# Tuning a minibinder against a phage tail protein

The target was a phage tail protein from Hyphomicrobiales, possibly a single domain of it, and the binder was a 65-residue minibinder.

Target sequence: MQLQANPGSSDSHPWHRLGRLSTAELVAELAPHAGKALVFAYDGRDVQAGYHVTEVKAGHFASIDCGAMPESWRETVIQLWDIPAEPGHAPMTVAKFLAIMRKVAEQVQFADDAKLTFEISDGTRAMQIFAPAAIELDGDTVRVELRPRPASCKPRDRWLEQDTAETSDGCGCAPAKDAVACCN

Starting binder: GLEERRRRLKQEAIEAFAEYKRLKRAVEEIDDGDPNAKLLKRQKAAARKRALDLAFKYIEFVENN

Backbone model:
């Protein structure tokens, strides 16, 4: 069965907004569309047709946030190299992308619920960091919209560790207010 | 045949993710002090793993056929 985009609708992109997203949840959103082309979009543009997944990293982070609250979390970082296609290039498909993710997972232990982060550069600019924001189906293409991840001093990372929130009263952070204006 | 197997594997993955999403919502709605909260979180984790296994099985089938 072929899924058709909603051509000419008042909404320019049929989309599914992504909440807080882990690697597992990205796989969940993509897997039904295995045969479709896969495109990432950032800064109002699509990646070029020759883009590569150059690295997938498993990270563990520990920090003290702007309210002196200690935090730790895990991330899976997917690095994209945004380059034009060479002649004869086969486009990236959902299946190919997920096969890369599976192959990396066989070599490196990723946390099942790790926060998902994208790093992107075209090789001439500094690596930029993004979070997945939405998935859009457009004919035979799946388009994953990425949004920039701004600096934050709030407890965003607590949602990454939702499964480990045991002894706290609710979220356990919010009162970390001090005279420093880090949360402004 | 191959087409029927492809369709079945896809549907199994879709259904597994639907169950995972249901449990994810249930975990989001349960009070952390509820005596069943830890069990529900374990069920969510198990459903996530099952859904991922089925998704990768389906992807492998698509790549090989």
């Amino acid at each position: 069965m072929q899924l058709q985009a909603n051509p000419g609708s008042s909404d320019s992109h049929p989309w599914h907004r992504l909440g807080r997203l882990s690697t597992a949840e990205l796989v969940a959103e993509l897997a039904p569309h295995a045969g479709k082309a896969l495109v990432f979009a950032y800064d109002g543009r699509d990646v070029q047709a020759g883009y590569h997944v150059t690295e997938v990293k498993a990270g563990h982070f520990a920090s003290i946030d702007c309210g002196a609250m200690p935090e730790s979390w895990r991330e899976t970082v997917i690095q994209l190299w945004d380059i034009p296609a060479e002649p004869g290039h086969a486009p990236m498909t959902v299946a190919k992308f997920l096969a890369i993710m599976r192959k990396v997972a066989e070599q490196v232990q990723f946390a099942d619920d790790a926060k998902l982060t994208f790093e992107i550069s075209d090789g001439t600019r500094a690596m930029q960091i993004f979070a997945p924001a939405a998935i859009e189906l457009d004919g035979d293409t799946v388009r994953v919209e990425l949004r920039p991840r701004p600096a934050s001093c709030k407890p965003r990372d607590r949602w990454l560790e939702q499964d480990t929130a045991e002894t706290s009263d609710g979220c356990g952070c919010a009162p970390a207010k001090d005279a420093v204006a880090c949360c402004n | 045949g191959l087409e029927e197997r492809r369709r079945r594997l896809k549907q199994e993955a879709i259904e597994a993710f639907a169950e995972y999403k249901r449990l994810k919502r249930a975990v989001e709605e349960i009070d952390d002090g509820d005596p069943n909260a830890k069990l529900l979180k374990r069920q969510k984790a198990a459903a996530r793993k099952r859904a991922l296994d089925l998704a990768f099985k389906y992807i492998e089938f698509v790549e090989n056929n």

All structures and binding outcomes here were predicted from modeled complexes, and none was measured.

The target site centered on two helical stretches, Ala24 to Ala31 and Ala95 to Ala105, bordered by loop residues including Pro32, Ala34 and Asp112. It offered small hydrophobic side chains, with charges at Glu25, Glu29, Arg102 and Asp112. The binder laid two helices across it. Every mutation below was made in the binder's current lead, initially the starting design.

## 1. E60F

Binder Glu60, in helix 2, formed a salt bridge with target Arg102. With E60F in place, the target was predicted to be engaged less well than by the current lead. The mutant had no reliable pose. Phenylalanine cannot pair charges with arginine, which may have mattered in this particular background.

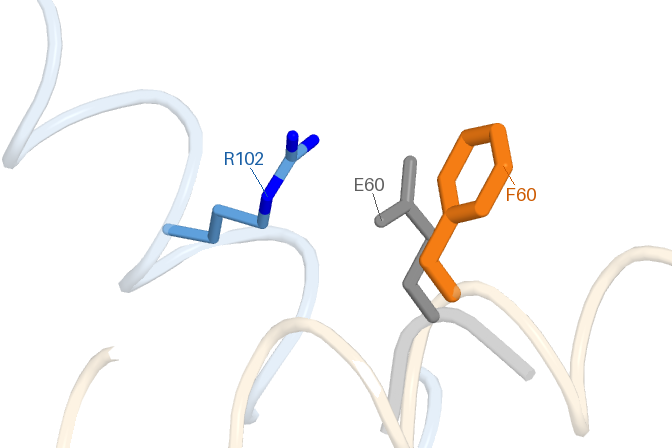
E60F beside target Arg102, with the old side chain in gray, the new one in orange and target residues in blue. Each close-up shows one of several predicted models, with close polar atoms joined by dashes; the text goes by what most predictions agree on, which may be fewer bonds.

## 2. E63Y

Binder Glu63, near the end of helix 2, rested against target Ala95. On assessment, E63Y was predicted to underperform the current lead. Its placement was uncertain, but this position may suit a flexible, charged side chain better than a hydrophobic one.

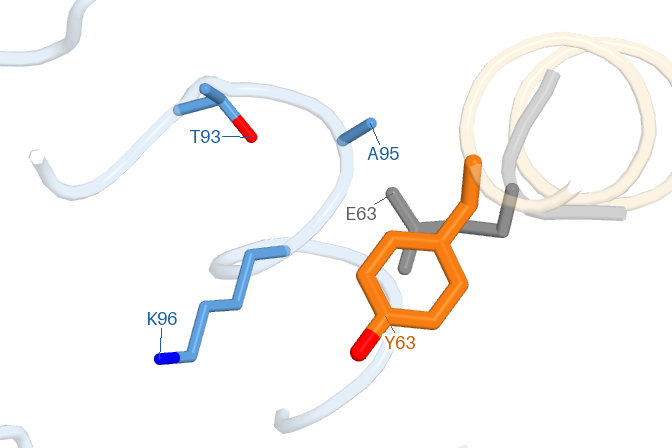
E63Y near target Thr93, Ala95 and Lys96.

## 3. K21H

Binder Lys21, in helix 1, made a salt bridge with target Glu29. K21H was flagged for a possible loss of predicted affinity. No dependable complex emerged. Histidine is shorter and mostly neutral, so it may have given up the link to Glu29 with nothing to compensate.

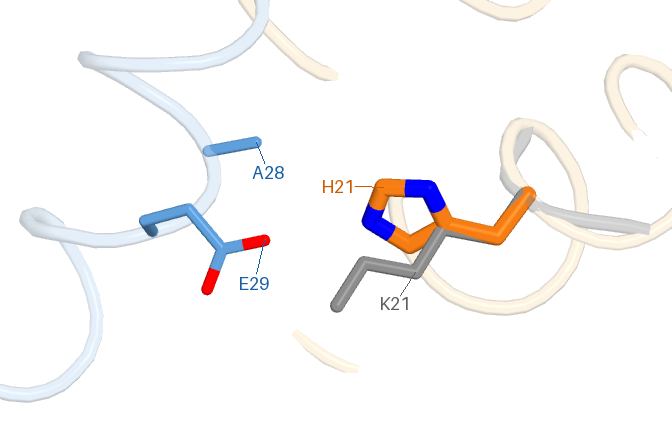
K21H laid onto the earlier design's pose, near target Ala28 and Glu29.

## 4. A55Y

Binder Ala55, in helix 2, only grazed target Val27 and Ala31. With A55Y, affinity was expected to fall sharply. The mutant could not be placed with confidence. The helices probably approached too closely here to admit a ring: light contact need not mean spare room.

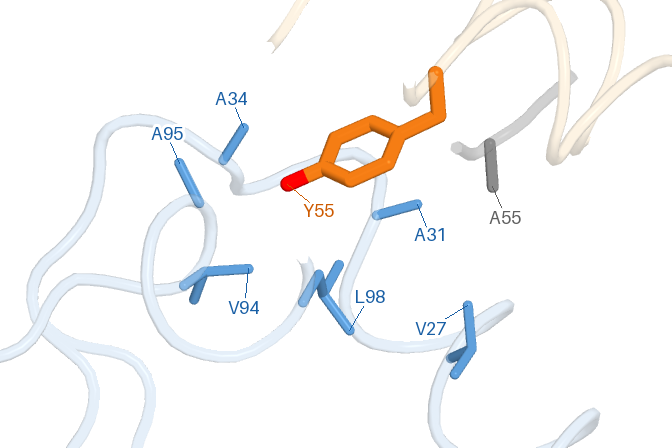
A55Y among target Val27, Ala31, Ala34 and Leu98.

## 5. E60V

This mutation put valine in place of binder Glu60, the salt-bridge partner of target Arg102. The E60V mutant was predicted to bind less avidly than the current lead, and its pose was unresolved. Beyond losing the charge, valine is short and branches at its beta carbon, which may have cost both reach and helix stability.

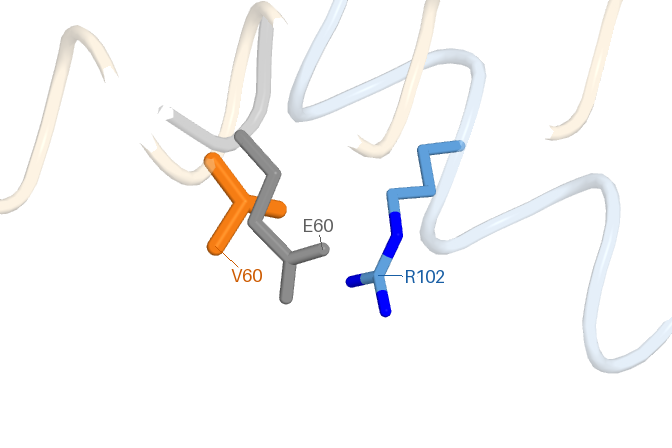
E60V beside target Arg102.

## 6. K24D/I59F

Binder Lys24, in helix 1, lay against target Glu25 and formed a salt bridge with it, while Ile59, in helix 2, nestled among target Ala34, Ala95 and Leu98. Modeling suggested that K24D/I59F greatly hindered recognition of the target. No trustworthy pose resulted. Aspartate could have repelled Glu25, and phenylalanine could have crowded the hydrophobic patch, but their effects could not be separated.

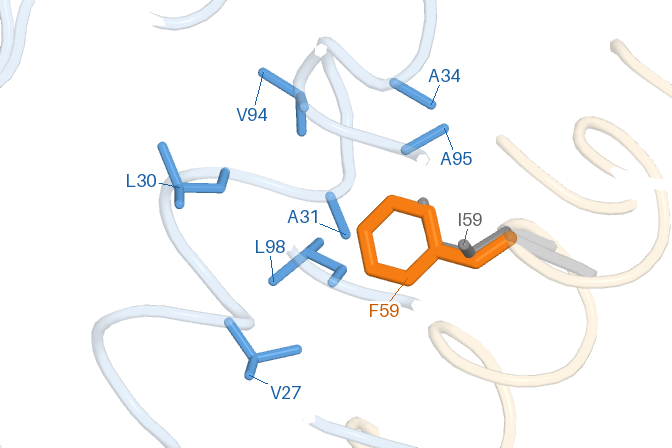
I59F laid onto the earlier design's pose, among target Ala31, Ala34, Ala95 and Leu98.

## 7. E28K/L52F

Binder Glu28, in helix 1, had no lasting target contact, whereas Leu52, in helix 2, sat on target Ala24 and Val27. With E28K/L52F in place, predicted engagement was far poorer than for the current lead. The binding mode was uncertain. A rigid ring may have fitted badly at position 52, although the charge reversal could also have contributed.

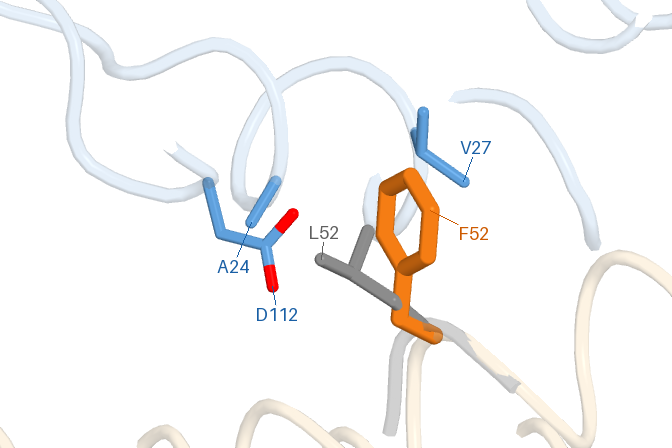
L52F near target Ala24, Val27 and Asp112.

## 8. I59W

Binder Ile59, which contacted target Ala34, Ala95 and Leu98, was now changed alone. I59W was assessed as likely to perform far below the current lead, and it yielded no credible pose. Together with mutant 6, this suggested that the patch accommodated a compact aliphatic side chain more readily than an aromatic one.

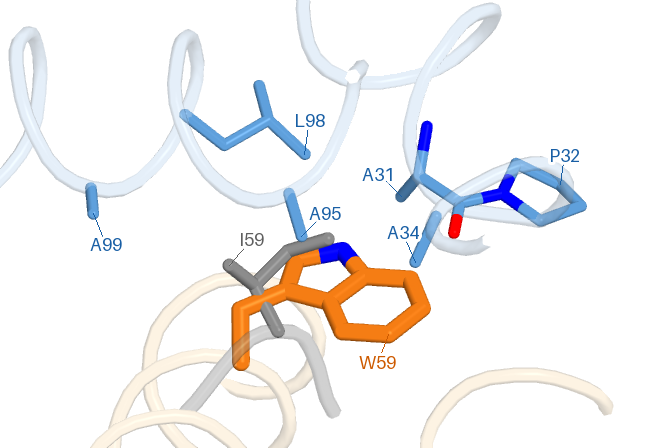
I59W among target Ala31, Ala34, Ala95, Leu98 and Ala99.

## 9. Y20K/V62F

Binder Tyr20, in helix 1, brushed target Glu25, and Val62, in helix 2, leaned on target Ala34. Y20K/V62F raised a flag for reduced predicted affinity. The model settled on no clear pose, leaving the cause open. Any attraction between the new lysine and Glu25 apparently did not offset losing the tyrosine, enlarging position 62, or both.

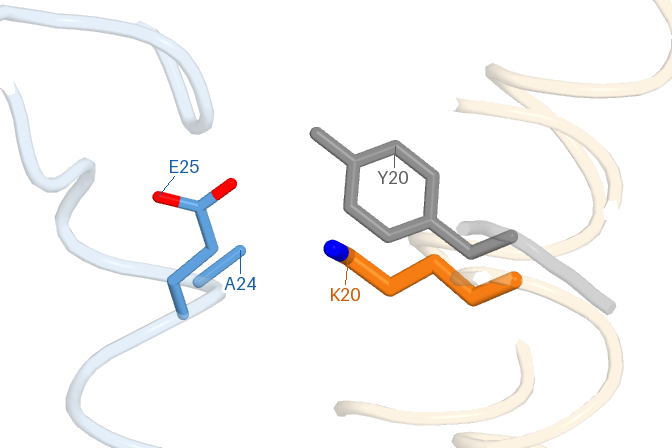
Y20K near target Ala24 and Glu25.

## 10. K21Y/K44R

Binder Lys21 paired with target Glu29, while Lys44, in helix 2, made no persistent target contact. Given K21Y/K44R, affinity was expected to decrease. Again the pose was doubtful. Since K44R kept its charge and K21H had also fared worse, replacing Lys21 was the likelier cause, though this was not isolated.

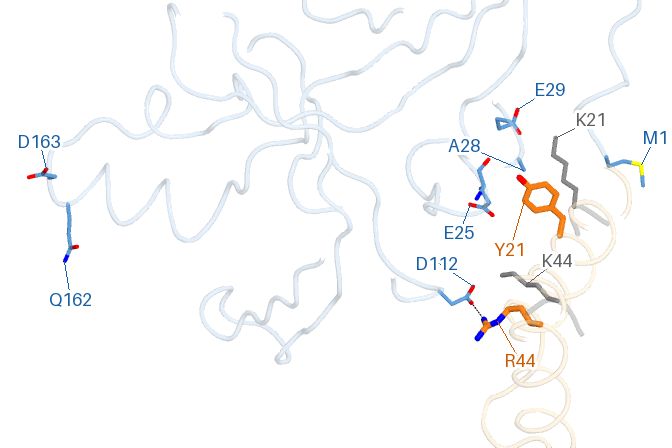
K21Y/K44R, with nearby target residues including Glu25, Ala28, Glu29 and Asp112.

## 11. D32E

Binder Asp32 lay in the loop between the helices, without steady contact with the target. The D32E mutant was predicted to bind about as well as the current lead and was not kept. Glu32 also stayed clear of the target, as might be expected of a conservative change outside the interface.

Elsewhere, binder Tyr58 gained contact with target Ala31, and binder Glu60 lost its salt bridge to target Arg102. That bridge therefore appeared dispensable, so its loss might not fully explain mutants 1 and 5.

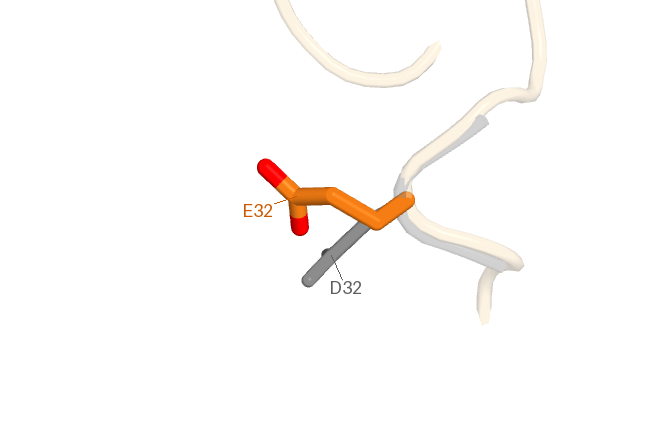
D32E, with the old binder laid onto the new pose and no target residue close enough to be drawn.

## 12. L52M

Binder Leu52 covered target Ala24 and Val27. The model suggested that L52M greatly enhanced recognition of the target, and this mutant became the current lead.

Met52 kept both contacts and also reached target Asp112. Further along helix 2, binder Ile59 and Glu63 gained contact with target Ala99, and binder Glu60 lay against target Arg102. Methionine is unbranched and flexible, so it probably followed the surface better than leucine or phenylalanine could, letting the helix settle more closely.

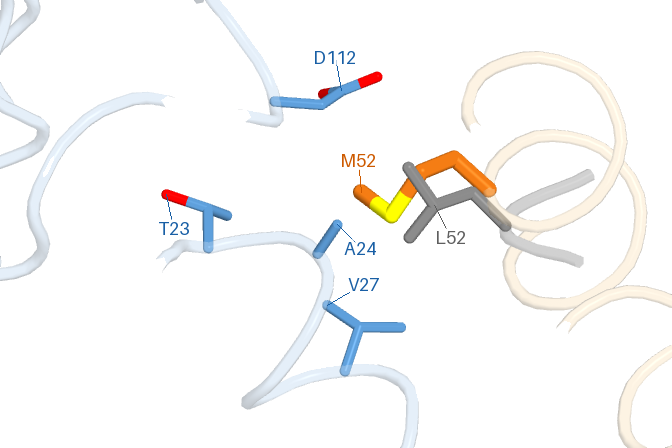
L52M near target Thr23, Ala24, Val27 and Asp112.

## 13. F56Q

In the current lead, binder Phe56, in helix 2, pressed against target Met101 and Arg102. With F56Q in place, the target was predicted to be engaged far less well. No convincing pose remained. An aromatic ring can cover both methionine and the aliphatic stem of arginine, and the smaller, polar glutamine probably could not replace that packing.

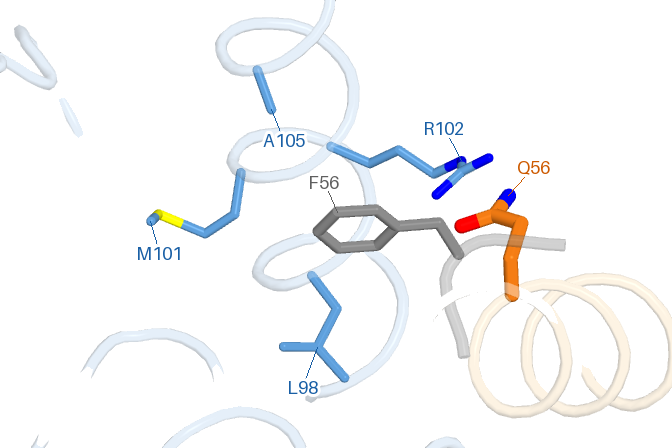
F56Q near target Leu98, Met101, Arg102 and Ala105.

## 14. F17Y/E60F

Binder Phe17, in helix 1, rested on target Val27 and Ala28, and binder Glu60 lay against target Arg102. On assessment, F17Y/E60F was predicted to outperform the current lead by a wide margin. It became the new lead, retaining Met52.

Tyr17 contacted target Ala28 and Glu29 and hydrogen-bonded to Glu29, while Phe60 lay against Arg102. Binder Tyr20 gained packing and a hydrogen bond with target Glu25, and binder Lys49 gained a backbone hydrogen bond with target Asp112. The salt bridge from binder Lys21 to Glu29 disappeared.

The tyrosine hydroxyl may have taken over as the partner of Glu29. E60F had fared worse in mutant 1, but this time Glu60 had no salt bridge to lose. Neither mutation was tested alone in this background, so the predicted gain belonged to the pair.

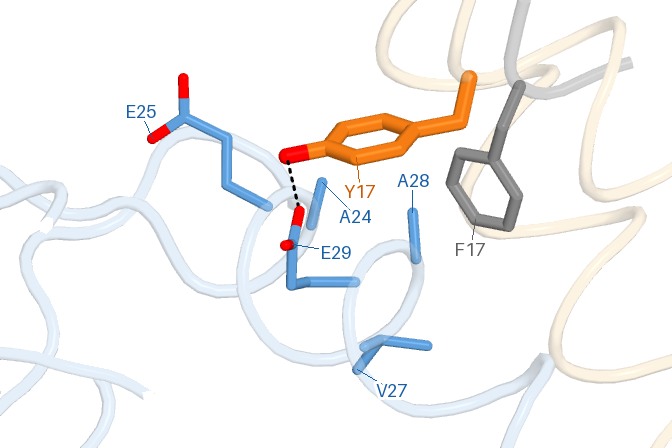
F17Y near target Val27, Ala28 and Glu29.

## 15. E28S/E63L

Binder Glu28 still had no steady target contact, while Glu63 touched target Ala95 and Ala99. E28S/E63L was flagged for a large loss of predicted affinity and was discarded. Its pose was unreliable. As with E63Y, a hydrophobic replacement may have suited position 63 poorly, but E28S could have shared responsibility.

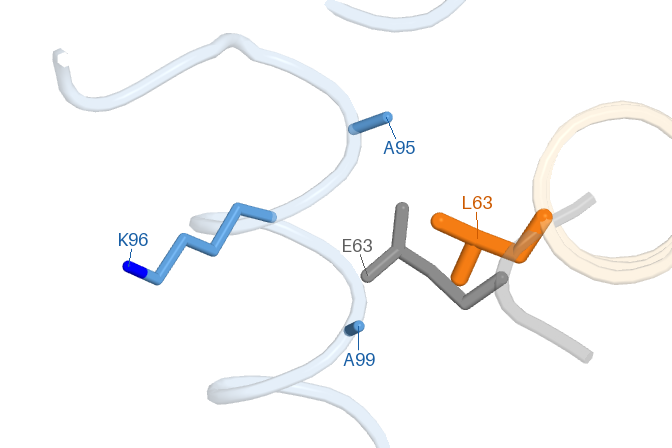
E63L near target Ala95, Lys96 and Ala99.

## What this target wants from a binder

The best design overall was mutant 14, carrying F17Y/L52M/E60F. It had a confidently modeled interface and was predicted to bind far better than the starting design.

Final binder: GLEERRRRLKQEAIEAYAEYKRLKRAVEEIDDGDPNAKLLKRQKAAARKRAMDLAFKYIFFVENN

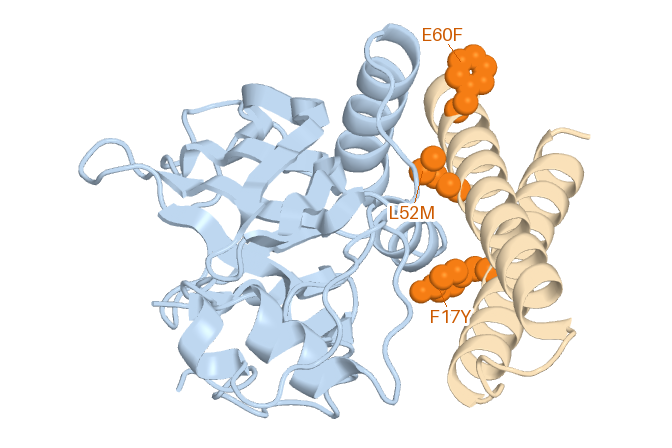
The whole final complex, with the target in pale blue, the binder in pale orange and side chains that differ from the start as orange spheres.

Along binder helix 2, the predictions favored a hydrophobic face with closely matched sizes. Flexible Met52 spanned target Ala24, Val27, Phe110 and Asp112, and small Ala55 sat on target Val27. Aromatic Phe56 covered target Val27, Met101, Arg102 and Phe110, while compact Ile59 fitted among target Ala31, Ala95, Leu98 and Ala99.

Around this core, the predictions favored polar partners for the target's acidic residues. Binder Tyr17 hydrogen-bonded to target Glu29, Tyr20 and Lys24 engaged target Glu25, and Arg48 formed salt bridges with target Asp112 and Asp113. Phe60 was supported only in the company of Tyr17 and Met52.

The predictions argued against large rings at binder positions 55 and 59, glutamine at 56, histidine at 21, and hydrophobic replacements for Glu63. Phenylalanine at 52 and aspartate at 24 also looked risky, although each was tested only alongside another mutation.